# Editing a minibinder against a DsbA family protein

The target is a DsbA family protein from a Methylobacteriaceae bacterium, possibly just one domain of it.

Target sequence: MLYEFFDYNCPWCKKSEPDLHKLVTGDKDFSLILVQNAILSLGSVQAAKVAMAARALYDDRKAYALHRAMLGHRGPIDGMGALDHAKKLGLDAKKLEEKADGEDMRKQLTLHTRTASALAMDATPSFAMNGMGVGGWPGPKTIARMVKNVRACERISC

Starting binder: QNLAKLSERAKEALEIFEELKEDFKNFDDKDGKYSDEVLEEYGEAKQELLEAFFDYEEETAFIVK

The predicted pose of the binder on its target:
Amino acid sequence: MLYEFFDYNCPWCKKSEPDLHKLVTGDKDFSLILVQNAILSLGSVQAAKVAMAARALYDDRKAYALHRAMLGHRGPIDGMGALDHAKKLGLDAKKLEEKADGEDMRKQLTLHTRTASALAMDATPSFAMNGMGVGGWPGPKTIARMVKNVRACERISC
Amino acid sequence: QNLAKLSERAKEALEIFEELKEDFKNFDDKDGKYSDEVLEEYGEAKQELLEAFFDYEEETAFIVK
Repeated sequence: MLYEFFDYNCPWCKKSEPDLHKLVTGDKDFSLILVQNAILSLGSVQAAKVAMAARALYDDRKAYALHRAMLGHRGPIDGMGALDHAKKLGLDAKKLEEKADGEDMRKQLTLHTRTASALAMDATPSFAMNGMGVGGWPGPKTIARMVKNVRACERISC
Repeated sequence: QNLAKLSERAKEALEIFEELKEDFKNFDDKDGKYSDEVLEEYGEAKQELLEAFFDYEEETAFIVK
């Protein structure tokens, strides 16, 4: 499993998304865990809570579709921008807003951002696999090599 | 898996590691003043946080397959 710590307003998170999508759809044994690390702005926090609410109220397929739409958003994204994308995808924006404003979403996001900071994984994007981390976007060839190496020797570098 | 138990394990591991980091603010490991036992405790708390958080994330974050 590959963990990505990201922010919806992070330029490299936006740039890396198409390559990550190709990797995850091109390999049945490849799993991507999307960890919200909303640290760049208030808009990032709002967007992250909408994404977390979508996963809580719907399913992984719908939440991933919204995730991709938000990373494809031109310019800064905030809560309204995230809800507009959700609406275009046929999700209930009012229910999402109510859930996103809930205490459970705030507590979950706080756990994410505190944990990322504590582990020094607060550069966006950052990646973790098998307890080992890489700061920044290393490119799709490096990510694919890390996956191959973990399968072969349980390390990101063999 | 009980989601509340996973959340509590991750929160407790985080609080333990944060306290150790706070205690270590005045002692940089580059300074060479930490004992092997202190460095081992720090490493174990970090490893527990990694395990607890990622176990929690496997149940709460969405997985793309």

All structures and binding outcomes here are computed, not measured.

## 1. Phe53Leu

Q: The starting binder, our first baseline, has no reliable pose, so Phe53 in its second helix has no known partners. Which is predicted to bind more strongly, Phe53Leu or the baseline?

A: The baseline. The variant also lacks a reliable pose, leaving no contacts to explain the drop.

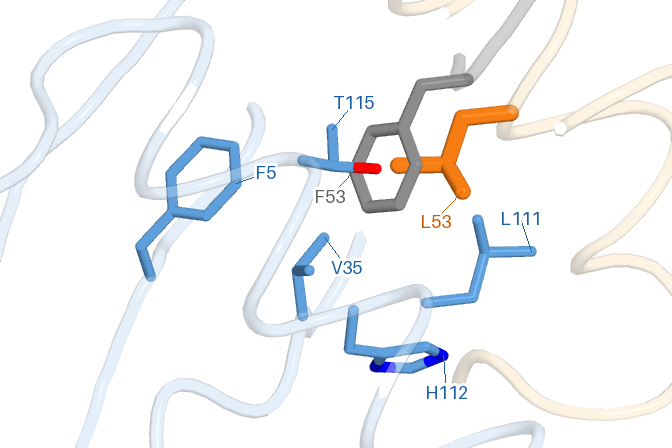
Phe53Leu near the target's Phe5, Val35 and His112, with the old side chain gray, the new one orange and target residues blue. Dashes in these pictures mark polar contacts in a single prediction; the text goes by what most predictions agree on, which may be fewer bonds.

## 2. Phe53His + Phe54Ile

Q: Neither of these neighboring binder phenylalanines has contacts we can trust. Is Phe53His + Phe54Ile predicted to be a better binder?

A: No, a poorer one. Its placement remains uncertain, and the edits cannot be judged separately.

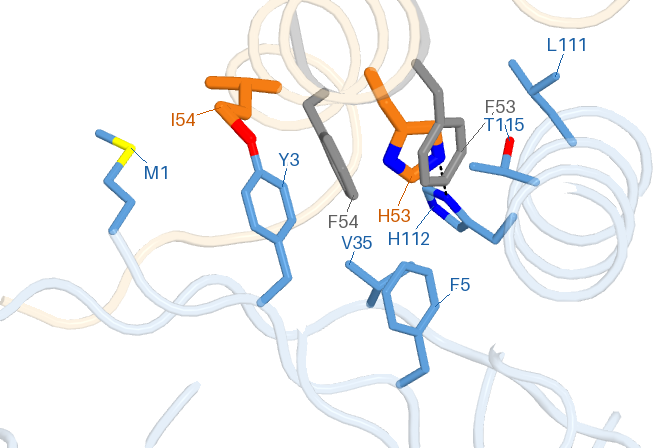
Phe53His + Phe54Ile with the target's Tyr3, Phe5, Val35 and His112.

## 3. Ala10Lys + Phe53Leu

Q: Ala10, in the binder's first helix, is as uncertainly placed as Phe53. Does Ala10Lys + Phe53Leu favor predicted binding or disfavor it?

A: It disfavors it. No dependable pose emerges, and the lysine does not rescue Phe53Leu.

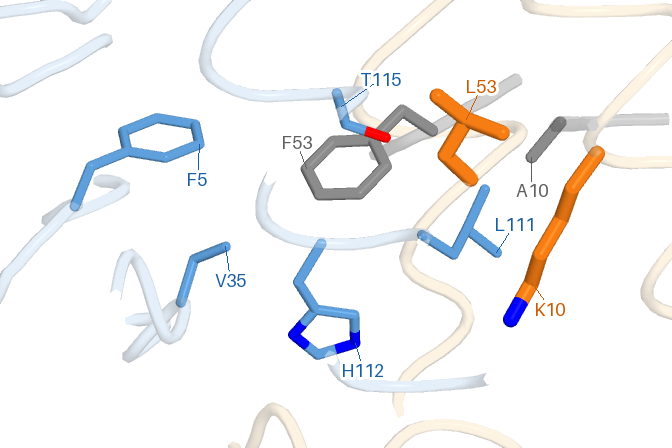
Ala10Lys + Phe53Leu with the target's Val35, Leu111 and Thr115.

## 4. Phe62Ile

Q: Phe62 lies in the binder's tail loop, with no established partners. Does predicted binding get worse or better with Phe62Ile?

A: Much better, and a confident pose appears. Ile62 forms a backbone-to-backbone hydrogen bond with the target's strand residue Leu34 and packs against its Leu34, Arg55, Ala63 and Tyr64. A compact hydrophobic side chain probably fits where a ring cannot, letting the tail lie along the strand. This variant becomes the baseline.

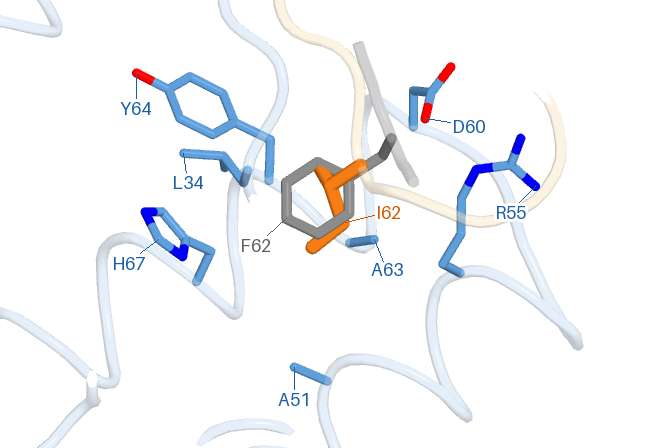
Phe62Ile among the target's Leu34, Arg55, Ala63 and Tyr64.

## 5. Leu14Ile + Ile62Leu

Q: The binder's first-helix Leu14 rests against target Arg114, while Ile62 sits beside target Leu34. How does Leu14Ile + Ile62Leu rank against the baseline?

A: The baseline is predicted to bind far more strongly. Both new residues keep the old partners, with Ile14 adding target Thr115 and Leu62 adding target Asp60. However, binder Glu18 loses its salt bridge to target Arg114, and binder Lys46 and Leu49 leave the target. Altered branching may shift the helices, though either edit could be responsible.

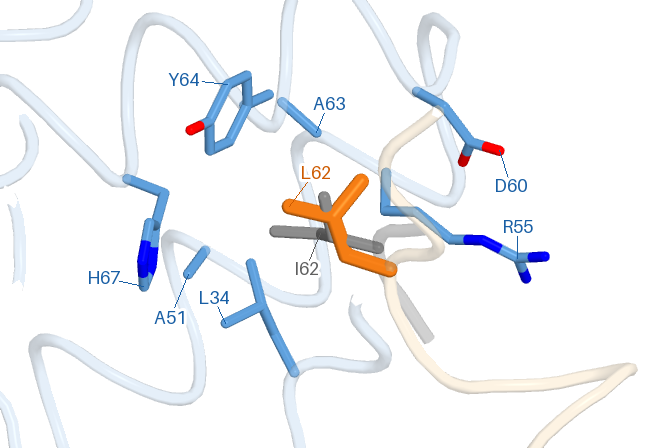
Ile62Leu with the target's Leu34, Arg55, Asp60 and Tyr64.

## 6. Lys21Val

Q: Lys21, in the binder's first helix, hydrogen bonds to the backbone of target Ala118. Is Lys21Val expected to be a better binder?

A: No, a poorer one. Val21 makes no lasting contact, and binder Ala10 slips off target Leu111. Valine is short and has no side-chain donor, so the lost hydrogen bond is the likely cost.

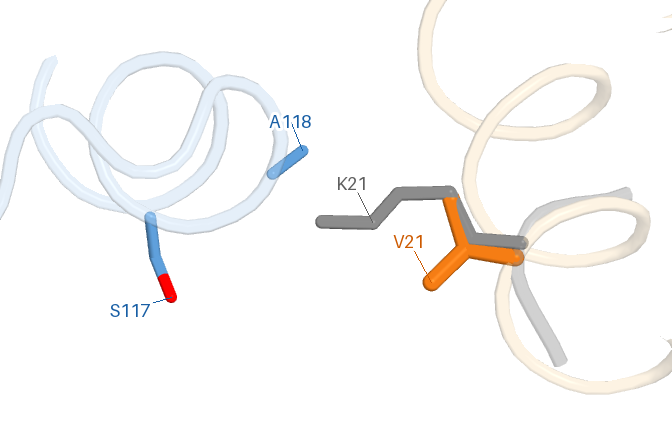
Lys21Val near the target's Ser117 and Ala118.

## 7. Glu18Met + Glu58Ile

Q: Binder Glu18 forms a salt bridge with target Arg114. Glu58, in the second helix, touches target Met1 and hydrogen bonds to target Tyr3. Does Glu18Met + Glu58Ile favor binding or disfavor it?

A: It strongly disfavors it in the prediction. Met18 finds no steady partner, Ile58 moves to target Leu111 and His112, and binder Phe54 leaves target Phe5. The two polar contacts may have held the helices in register, but their contributions cannot be separated.

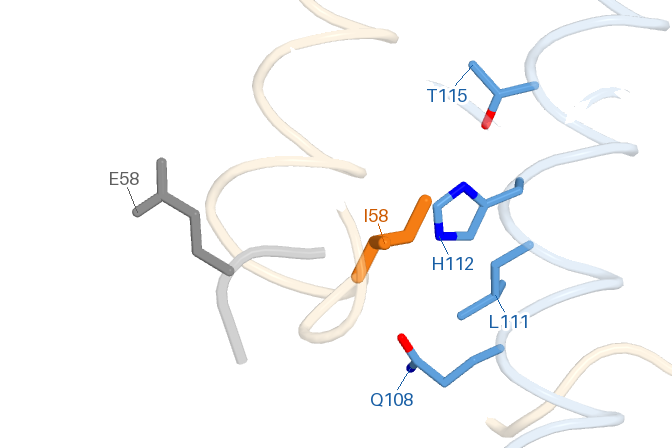
Glu58Ile with the target's Leu111 and His112, the old binder laid onto the new pose.

## 8. Ile62Trp

Q: Binder Ile62 nestles among the target's Leu34, Arg55, Ala63 and Tyr64. Does modelled binding get worse or better with Ile62Trp?

A: Much worse, and the pose becomes unreliable. As with the original phenylalanine, an aromatic ring seems too bulky for this site.

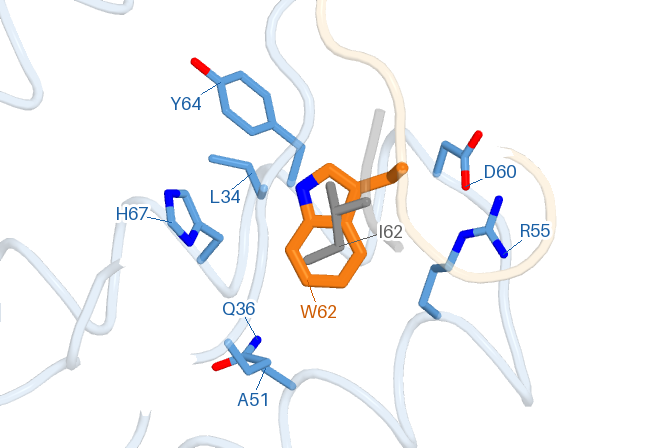
Ile62Trp with the target's Leu34, Arg55, Tyr64 and His67.

## 9. Ala10Arg

Q: Binder Ala10 lies against Leu111 on a target helix. Which is predicted to bind more strongly, Ala10Arg or the baseline?

A: The baseline. Arg10 still touches target Leu111, which gains binder Leu14 as a partner but loses binder Tyr56. A long, charged side chain may disturb the packing around this hydrophobic residue.

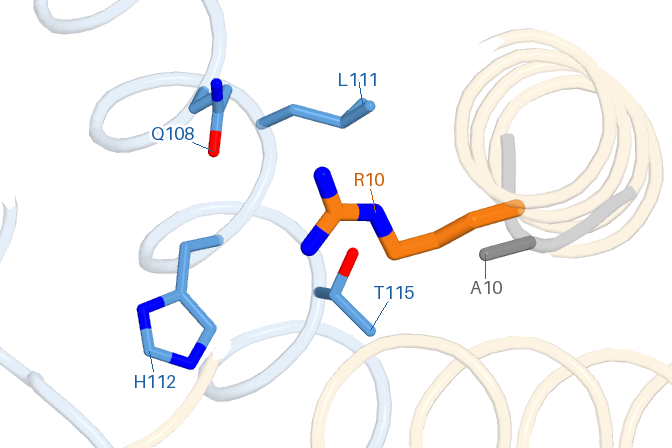
Ala10Arg near the target's Gln108, Leu111 and His112.

## 10. Ala10Ser + Glu57Asp

Q: Binder Ala10 touches target Leu111. Second-helix Glu57 packs against target Val35 and His112 and hydrogen bonds to the histidine. Is Ala10Ser + Glu57Asp predicted to be a better binder?

A: No, a far poorer one, with no trustworthy pose. Serine and aspartate both support helices less well than the residues they replace and suit hydrophobic neighbors poorly, so either could contribute.

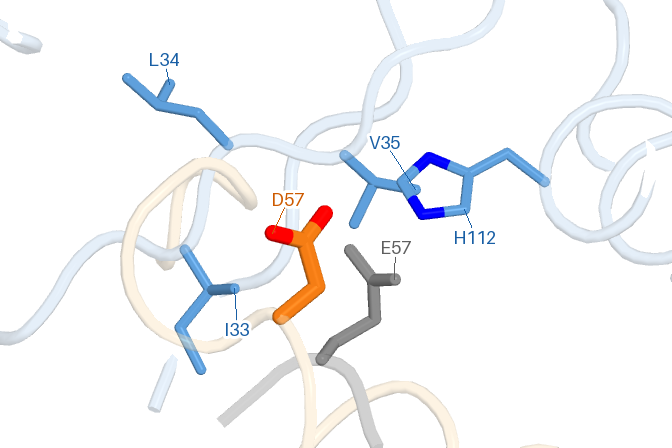
Glu57Asp near the target's Val35 and His112, the variant laid onto the earlier design's pose.

## 11. Thr60Ser + Lys65Gln

Q: Thr60, ending the binder's second helix, grazes target Arg55 and Gln108. The binder's last residue, Lys65, brushes target Val24, Phe30 and Ser31. Does Thr60Ser + Lys65Gln favor predicted binding or disfavor it?

A: It favors it. Ser60 only skims target Arg55, and Gln65 keeps the same faint contacts, so the interface does not explain the gain. Both edits join the baseline.

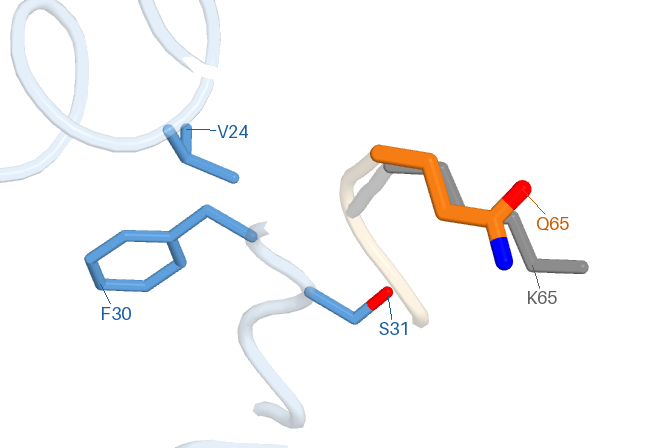
Lys65Gln beside the target's Val24, Phe30 and Ser31.

## 12. Ser7Glu + Ile63Gly

Q: The binder's first-helix Ser7 grazes target Leu111. In the tail, Ile63 packs against target Ile33, and its backbone hydrogen bonds to target Asp60. Does computed binding get worse or better with Ser7Glu + Ile63Gly?

A: Better. Glu7 lightly touches target Gln108 and Leu111, while Gly63 keeps the hydrogen bond without the packing. Binder Lys11 gains target Leu111, and binder Val64 leaves target Leu34. Glutamate may steady the helix, or glycine may relax the tail. Both edits are carried forward.

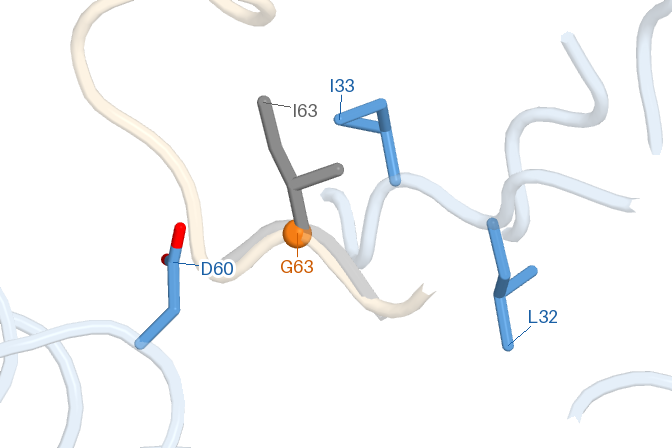
Ile63Gly with the target's Leu32, Ile33 and Asp60.

## 13. Leu14Arg + Gly63Ala

Q: Binder Leu14 now packs against target Arg114 and Thr115, and Gly63 bonds through its backbone to target Asp60. How does Leu14Arg + Gly63Ala rank against the baseline?

A: The baseline is predicted to be far stronger. Ala63 keeps the hydrogen bond, but Arg14 puts a positive charge beside target Arg114, whose salt bridge with binder Glu18 disappears. Repulsion is a plausible cause, although an effect of Gly63Ala cannot be excluded.

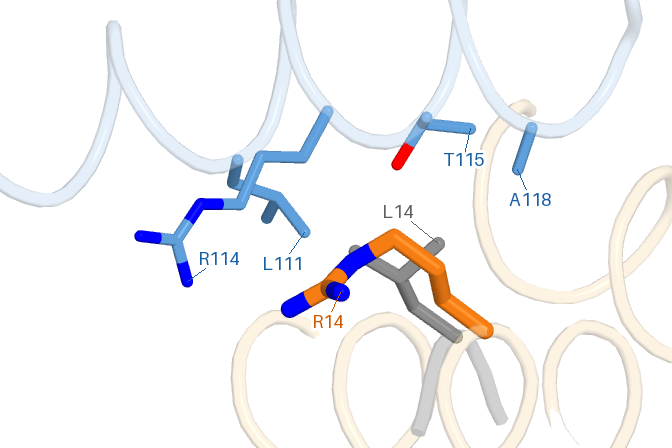
Leu14Arg beside the target's Arg114, Thr115 and Ala118.

## 14. Glu7Lys + Leu14Ile

Q: Binder Glu7 skims target Gln108 and Leu111, while Leu14 rests on target Arg114 and Thr115. Is Glu7Lys + Leu14Ile expected to be a better binder?

A: No, a much poorer one. Lys7 brushes target Asp104, Lys107 and Leu111. Ile14 adds target Ala118, and binder Glu58 stops packing against target Tyr3. Both variants containing Leu14Ile fare badly, perhaps because isoleucine suits a helix less well, but neither isolates it.

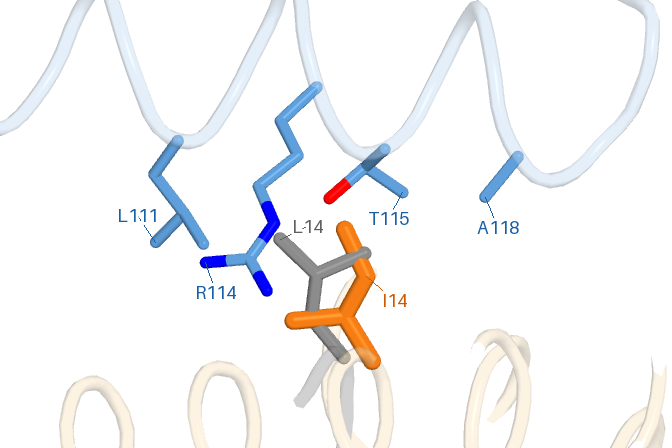
Leu14Ile with the target's Arg114, Thr115 and Ala118.

## 15. Lys46Ala

Q: Lys46, in the binder's second helix, lies against target Leu119. Does Lys46Ala favor modelled binding or disfavor it?

A: It disfavors it heavily. Ala46 scarcely reaches the leucine. Lysine's long hydrocarbon stem probably covers that residue while its charged tip stays in water.

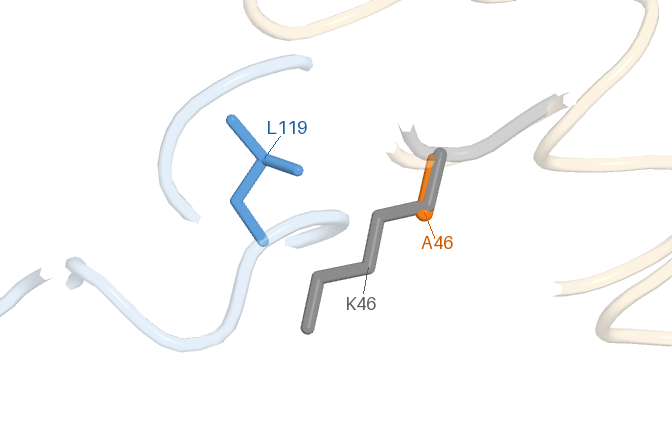
Lys46Ala beside the target's Leu119.

## 16. Phe17Ala + Lys46Met

Q: The binder's first-helix Phe17 covers target Ala118, and Lys46 meets target Leu119. Does predicted binding get worse or better with Phe17Ala + Lys46Met?

A: Much worse. Neither new residue holds a contact, and binder Lys21 loses its hydrogen bond to target Ala118. New bonds from binder Gln65 to the backbone of target Asp27 and Phe30 do not compensate. This end of the interface seems to loosen, through either edit or both.

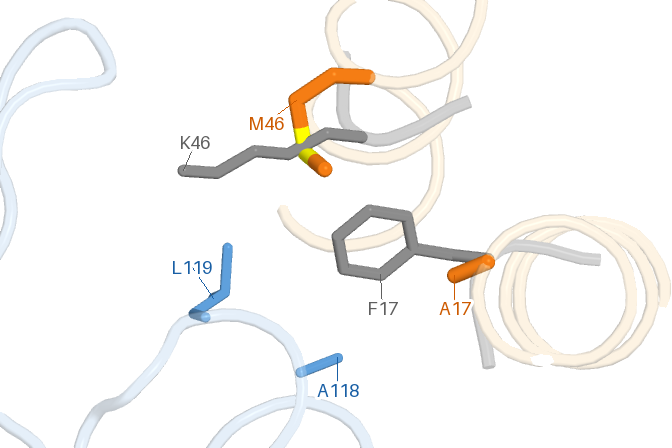
Phe17Ala + Lys46Met with the target's Ala118 and Leu119.

## 17. Glu7Asp

Q: Binder Glu7 makes only glancing contact with target Gln108 and Leu111. Which is predicted to bind more strongly, Glu7Asp or the baseline?

A: The baseline, by a wide margin. Asp7 just grazes target Leu111, and binder Lys11 loses that partner, although the tail gains contacts. The charge is unchanged, so aspartate's shorter reach or weaker helix preference may matter. The contacts alone hardly explain so large a drop.

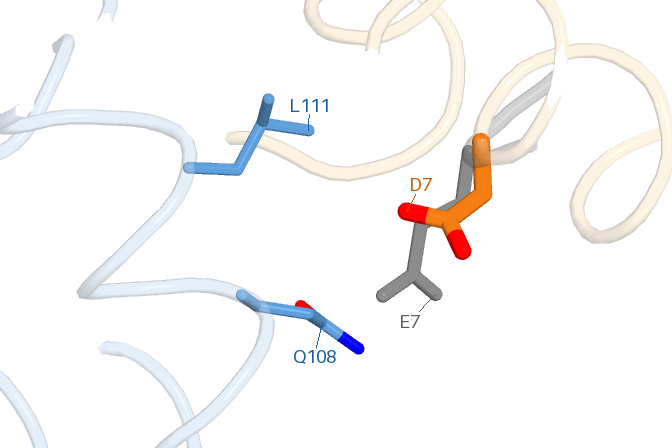
Glu7Asp near the target's Gln108 and Leu111.

## 18. Glu57Val

Q: Binder Glu57 touches target Val35 and hydrogen bonds to target His112. Is Glu57Val predicted to be a better binder?

A: No, they are on par, and the baseline stays. Val57 gives up the histidine and packs against the target's strand residues Tyr3, Ile33 and Val35, while binder Phe53 gains target Leu111. Hydrophobic packing appears to offset the lost hydrogen bond.

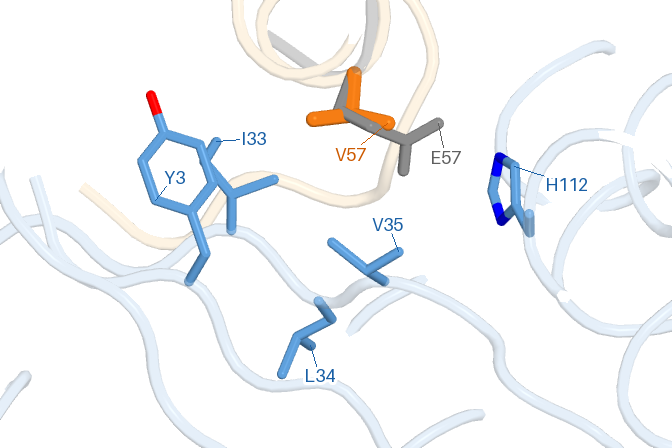
Glu57Val with the target's Tyr3, Ile33, Val35 and His112.

## What this target wants

The best design is variant 12, which carries Ser7Glu + Thr60Ser + Phe62Ile + Ile63Gly + Lys65Gln. It has a confident modelled interface and is predicted to bind far better than the start.

Final binder: QNLAKLEERAKEALEIFEELKEDFKNFDDKDGKYSDEVLEEYGEAKQELLEAFFDYEEESAIGVQ

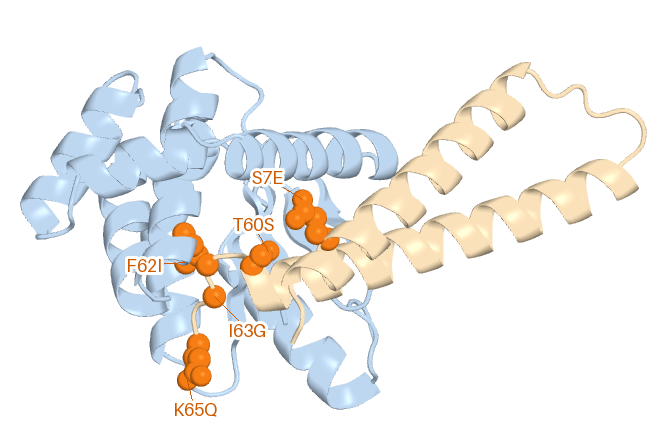
The final complex, with the target pale blue, the binder pale orange and side chains that differ from the start as orange spheres.

The predictions favor a binder tail that pairs with the target's strand, Ile62 bonding to target Leu34 and Val64 to target Leu32. Position 62 gives the clearest lesson: isoleucine suits it, and aromatic rings do not.

Along the target helix from Leu111 to Leu119, they favor a small Ala10, hydrophobic Leu14 and Phe17, acidic Glu18 opposite target Arg114, and long lysines at 21 and 46. Binder Leu49 and Leu50 also cover target Leu119, though neither is tested. Binder Phe53 and Phe54 lie against the target's sheet around Phe5, and Glu58 bonds to target Tyr3. Position 57 accepts glutamate or valine. Support for keeping residues 14, 17, 18, 54 and 58 comes only from paired edits.

The predictions argue against shortening Glu7, Lys21 or Lys46, placing arginine at 10 and, less certainly, bringing positive charge near target Arg114.